User: What kind of surface does the binder cover on this target, the restriction system protein Mrr-like N-terminal domain-containing protein from Brevundimonas? The binder is a 70-residue minibinder.

Target sequence: MPRGAIDYNRLQQADLTVVAMQIALEHGGAIQTAHLKDLMVQKYRPQGADAQLNANWQENFRQVVGNIISNRRRMQTSMFNLRYADKIRGGFRLTQLGRDFLETVPT

Starting design: QKPFSFKRSMREAGRLSLRLLREEGRSQSEIFEFLVKLHQFMRKNESRIRTDEEFDRLYLSFFEEERKKQ

The two are predicted to dock like this:
């Protein structure tokens, strides 16, 4: 597969948490869940042959993104359990601790 | 000669950790969990770290201990 193919193996919930926090940072430190889903769909949308093979991809992917916000108790590495973010109405806001953590993540 | 910067040193430690753990074949999830633990540990000790040498010593000690647990 060409390098431009989908990196689904990088879509584990832990990896998506970092991307979600990075997107929130780019949007002033907070983001609504619906907007996050749109932006992450744009970022990870399969292209070419992969798009044709994954008809339900968007519905499934949006659910995965939503679970980042809702699965607080299932993951020790949830951004809320780590205190990297606070839940707000319809989305989340990064804490200073979360902003500091993103400084350590390679880009 | 750059003065010590905790934020800069954390970025460099993150890059080194990612490289070394990928070379060891660690999964992306394992690497993320490592970076979280590294961040928590170094932040806990931040007020006692004044130089690059003190940072590097603590980082290497942490890295060796975490690697042994796996």
């Amino acid at each position: 597969m060409p390098r431009g193919a989908i990196d689904y193996n990088r879509l584990q919930q832990a990896d998506l948490t970092v991307v979600a926090m990075q997107i929130a940072l780019e949007h002033g430190g907070a983001i609504q869940t619906a907007h996050l889903k749109d932006l992450m769909v744009q970022k990870y949308r399969p292209q070419g042959a992969d798009a044709q093979l994954n008809a339900n991809w968007q519905e499934n992917f949006r659910q995965v993104v939503g679970n980042i916000i809702s699965n607080r108790r299932r993951m020790q590495t949830s951004m809320f359990n780590l205190r990297y973010a606070d839940k707000i109405r319809g989305g989340f806001r990064l804490t200073q601790l979360g902003r500091d953590f993103l400084e350590t993540v390679p880009t | 000669q750059k003065p010590f910067s905790f934020k800069r040193s954390m970025r460099e430690a993150g890059r080194l950790s990612l490289r070394l753990l990928r070379e060891e074949g660690r999964s992306q999830s394992e690497i993320f969990e490592f970076l979280v633990k590294l961040h928590q540990f170094m932040r806990k000790n931040e007020s006692r770290i004044r130089t690059d040498e003190e940072f590097d010593r603590l980082y290497l000690s942490f890295f060796e201990e975490e690697r042994k647990k796996q």

Model: It covers a patch of helices and loops, formed by segments near both ends of the target sequence. All structures and binding effects here are computed, not measured. Each design is compared with the parent, the best sequence so far. The first parent is the starting design, which has no reliably modelled position on the target.

User: What does L35->I do in the binder's second helix?

Model: It is predicted to be damaging. Isoleucine branches closer to the backbone and suits helices less well, which may matter, but neither version docks reliably enough to tell.

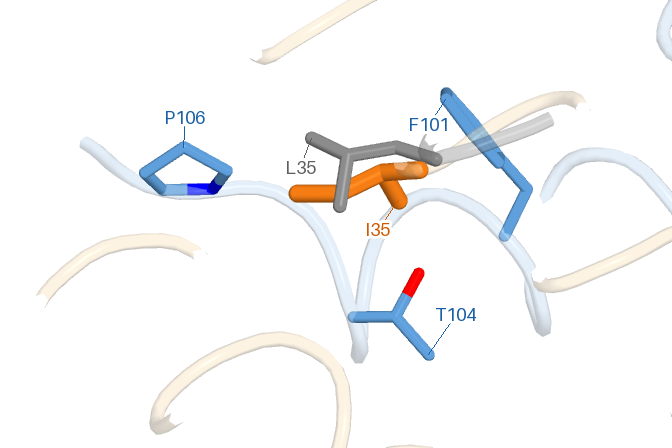
Binder replacement L35->I near target F101, T104 and P106, with the old side chain gray, the new one orange and target residues blue. Dashes in these pictures mark polar contacts in a single prediction; the discussion ignores those that don't recur across predictions.

User: And R43->F, further along that helix?

Model: This design underperforms in silico. An aromatic ring replaces a positive charge, but both placements are uncertain, so no contact explains the loss.

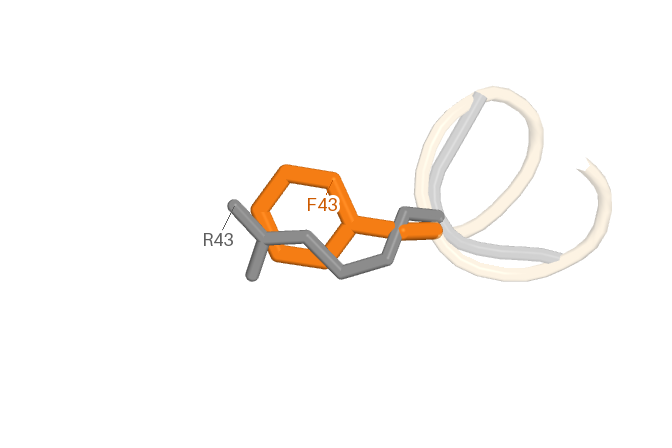
Binder R43->F, with the old binder laid onto the new pose and no target residue close enough to draw.

User: What about R11->F in the first helix?

Model: The replacement is computed to be unfavorable. Phenylalanine cannot form arginine's salt bridges, though no dependable complex shows whether that is the cause.

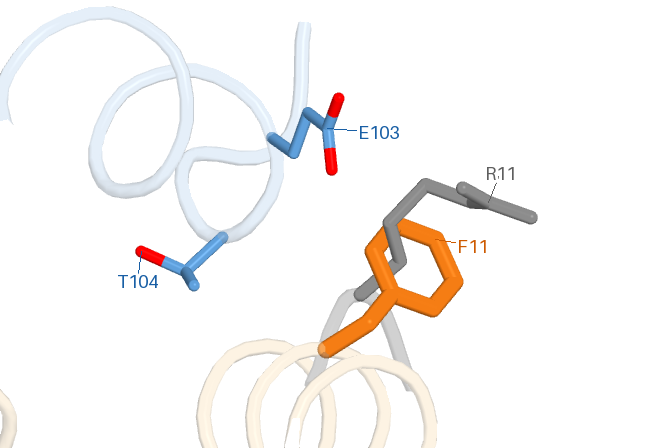
Binder R11->F near target E103 and T104.

User: How does G14->Y fare in the same helix?

Model: It is predicted to bind more weakly. A bulky ring may be hard to fit where there was no side chain, but docking remains unresolved.

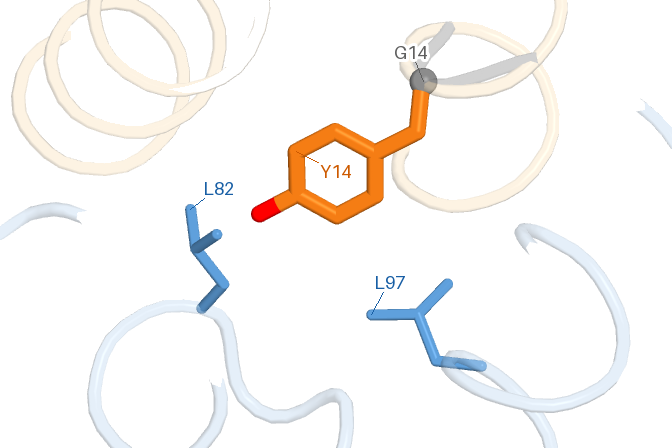
Binder G14->Y near target L82 and L97, with the old binder laid onto the new pose.

User: What happens with Q28->R in the second helix?

Model: It is predicted to be tolerated. The added positive charge leaves the binder unsettled, and the parent stays.

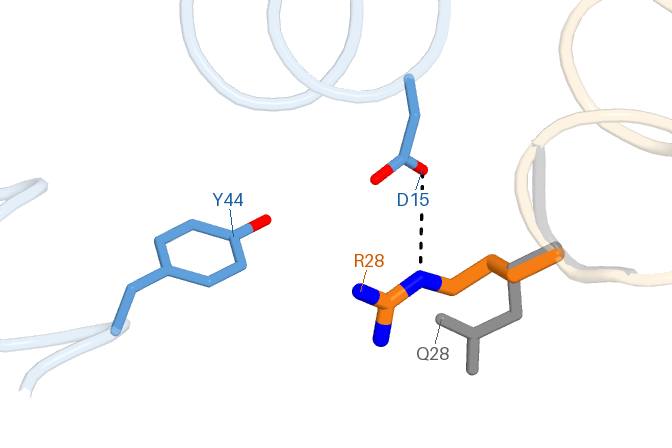
Binder Q28->R near target D15 and Y44, with the old binder laid onto the new pose.

User: And reversing a charge in that helix with E33->K?

Model: The computed outcome is about the same. Neither charge gives a trustworthy interface, so this says little about what a docked binder needs.

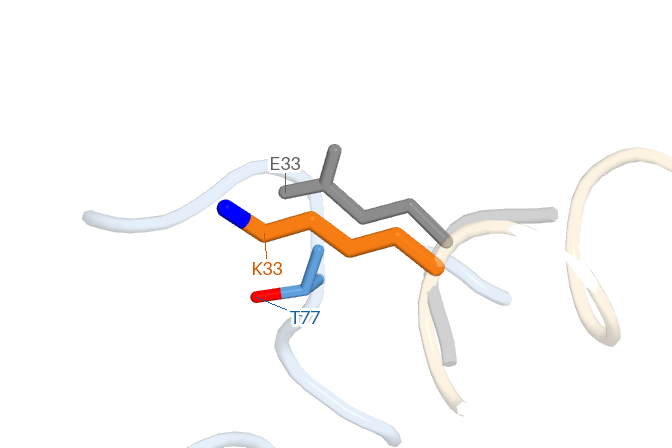
Binder E33->K near target T77.

User: What does R15->K do in the first helix?

Model: It is neutral in silico. Lysine keeps the positive charge, and the placement stays uncertain.

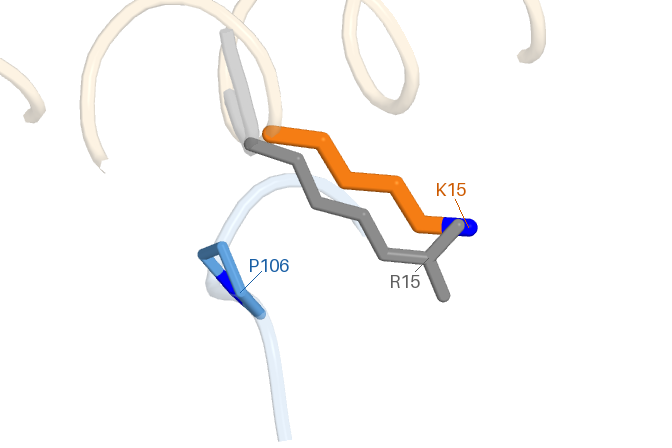
Binder R15->K near target P106.

User: And R15->H?

Model: This too is predicted to be tolerated. A shorter, mostly uncharged side chain does no more to settle the binder, so R15 remains.

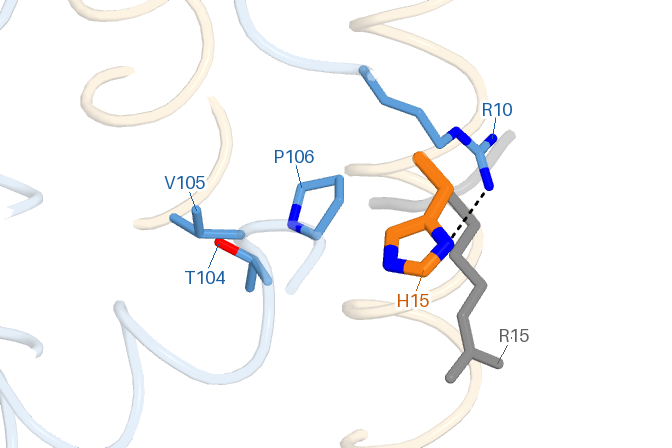
Binder R15->H near target R10, T104, V105 and P106.

User: What about K7->R, early in the first helix?

Model: Predicted binding hardly changes. The lysine has no reliable contacts, whereas the arginine forms a salt bridge with target E103. That pairing brings no clear advantage and is not carried forward.

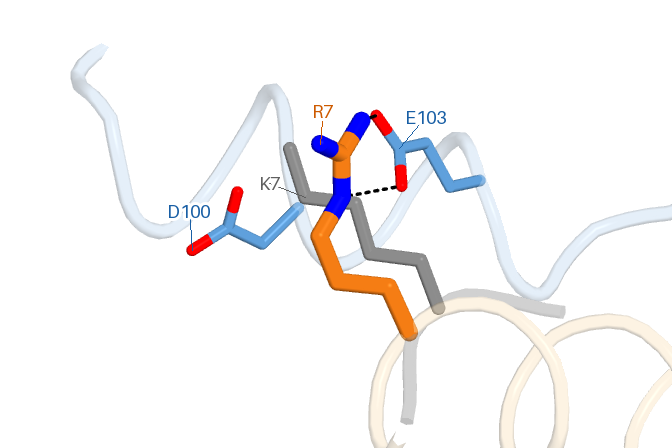
Binder K7->R near target D100 and E103.

User: How does R11->E fare?

Model: It underperforms in silico. Neither version docks convincingly, but both replacements here remove a positive charge, suggesting that the charge is useful.

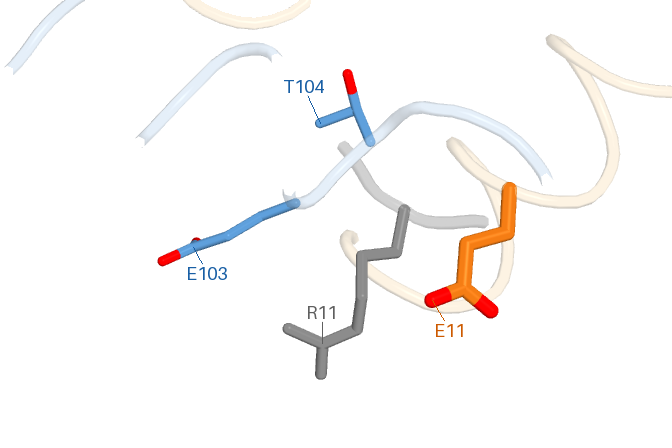
Binder R11->E near target E103 and T104.

User: And H39->V in the second helix?

Model: That is predicted to be damaging. Valine lacks histidine's ring and hydrogen-bonding ability, though the uncertain poses cannot show whether either matters.

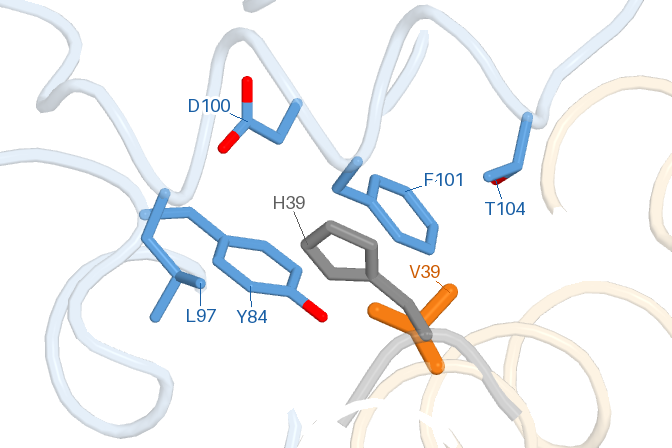
Binder H39->V near target Y84, L97, D100, F101 and T104.

User: What does L18->I do in the first helix?

Model: It makes little computed difference. Rearranging an aliphatic side chain of the same size leaves the binder without a defined site.

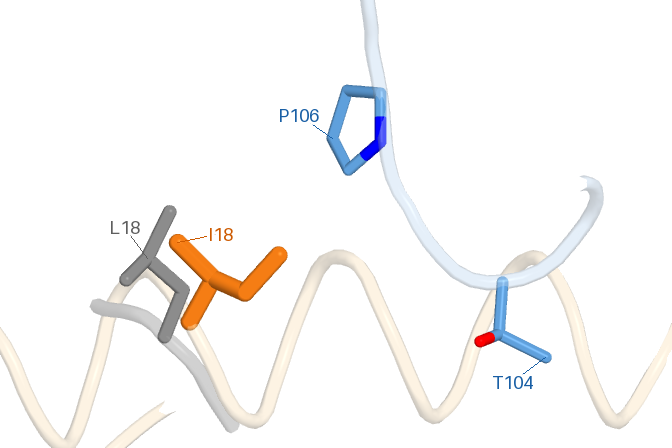
Binder L18->I near target T104 and P106.

User: And L18->F?

Model: This design is predicted to bind far more tightly and becomes the parent. Where leucine gives no dependable pose, phenylalanine rests against P106 in the target's C-terminal loop. Aromatic faces pair well with proline rings, so F18 probably supplies an anchor that leucine and isoleucine cannot.

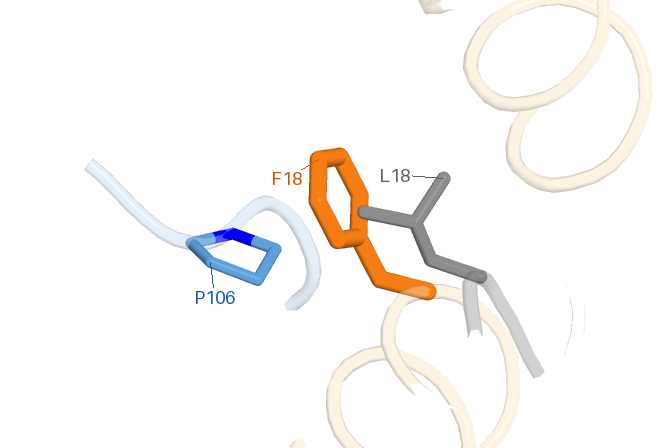
Binder L18->F near target P106.

User: What happens with K7->Q on this parent?

Model: It is computed to be favorable and is carried forward. In the parent, K7 forms a salt bridge with target D100. Glutamine instead lies against D100 and hydrogen bonds to its backbone and to E103, while binder R43 gains a salt bridge with D100. An amide can both donate and accept hydrogen bonds, which may suit this helix better than a charge alone.

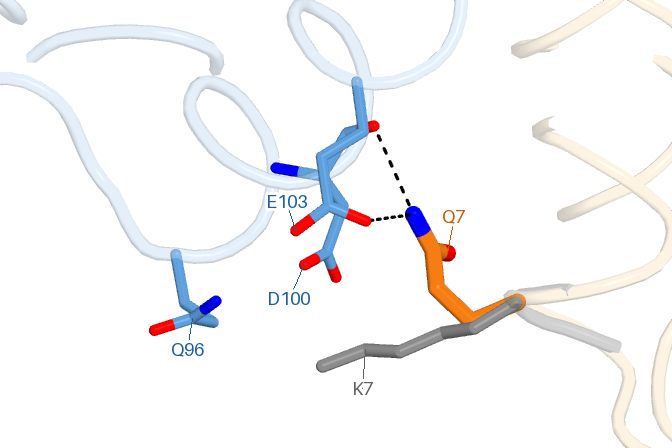
Binder K7->Q near target Q96, D100 and E103.

User: How does R43->F fare in this background?

Model: Here it is predicted to be tolerated, with no clear gain, so R43 stays. Arginine touches target L97 and pairs with D100, while phenylalanine keeps only the L97 contact. The salt bridge therefore seems dispensable, or the ring compensates for it. These contacts do not explain the loss in the starting background.

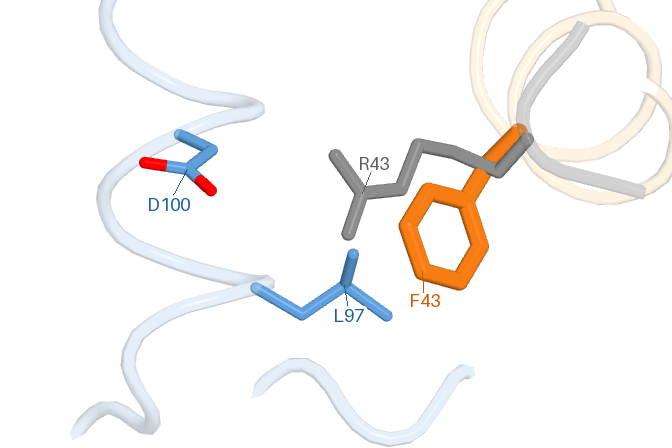
Binder R43->F near target L97 and D100.

User: What about F18->R?

Model: It underperforms by a wide margin in silico. The contact with target P106 goes, along with any reliable docking. A flexible, charged side chain apparently cannot substitute for the aromatic ring, so the parent keeps F18.

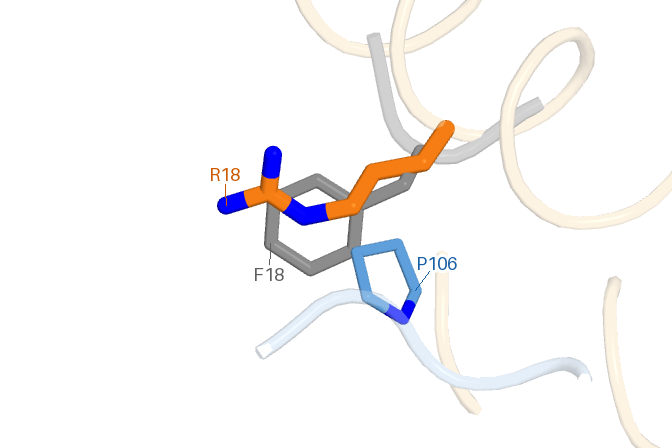
Binder F18->R near target P106.

User: And S29->G in the second helix?

Model: It is predicted to be advantageous and is kept. Serine sits against target L11 and hydrogen bonds to its backbone, whereas glycine only grazes L11, A14 and D15. Elsewhere, binder Q28 gains contact with target D15, binder E33 with target R10, and binder Q7 with target E103, while binder Q40 loses its hydrogen bond to the backbone of target L82. Removing the side chain may let the helix settle more snugly, outweighing the lost bonds.

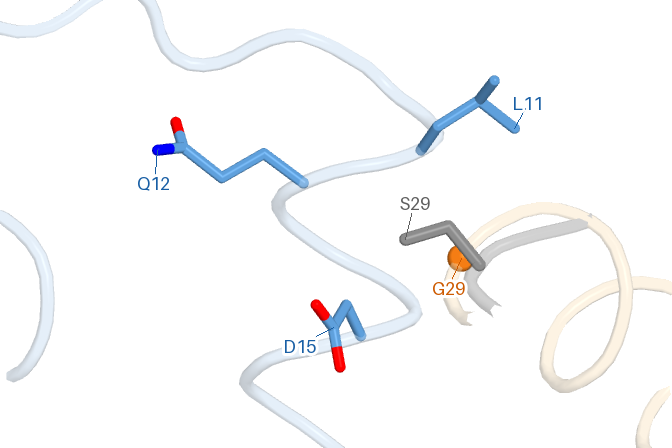
Binder S29->G near target L11, Q12 and D15.

User: Which design is best overall?

Model: The one combining L18->F, K7->Q and S29->G. It far outperforms the start in silico, and its interface is modelled with confidence.

Final design: QKPFSFQRSMREAGRLSFRLLREEGRSQGEIFEFLVKLHQFMRKNESRIRTDEEFDRLYLSFFEEERKKQ

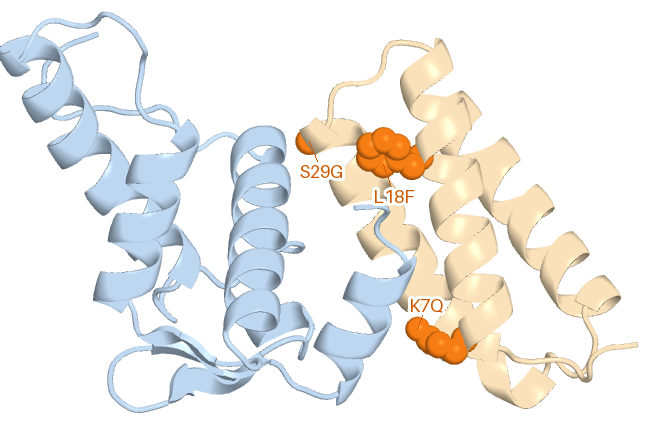
The final complex, with the target pale blue, the binder pale orange and side chains that differ from the start as orange spheres.

User: What does this target want from a binder?

Model: On the binder's first helix, the predictions favor an aromatic ring at position 18 against target P106, and glutamine at 7 to hydrogen bond with target D100 and E103. Binder M10 touches target T104, and binder R11 forms a salt bridge with target E103, which may explain why phenylalanine and glutamate fare poorly at 11.

On the second helix, they favor glycine over serine at 29, with mostly nonpolar side chains covering the target's hydrophobic patch. Binder F32 meets target D15, V18 and V105; binder L35 meets F101 and V105; and binder V36 meets L82, Y84 and F101. Binder H39 lies against target Y84, L97 and F101 and, like binder Q40, hydrogen bonds to Y84. Binder position 43 reaches target L97 with either arginine or phenylalanine.

Nearby, binder Q28 hydrogen bonds to target D15, binder E30 touches target L11, and binder E33 pairs with target R10. Replacements at 28 and 33 appear only in the undocked background, and 10, 30, 32, 36 and 40 are never varied, so their importance rests on modelled contacts alone.

The predictions argue most strongly against arginine at 18. With less certainty, because the poses are unresolved, they also disfavor losing R11, tyrosine at 14, isoleucine at 35 and valine at 39.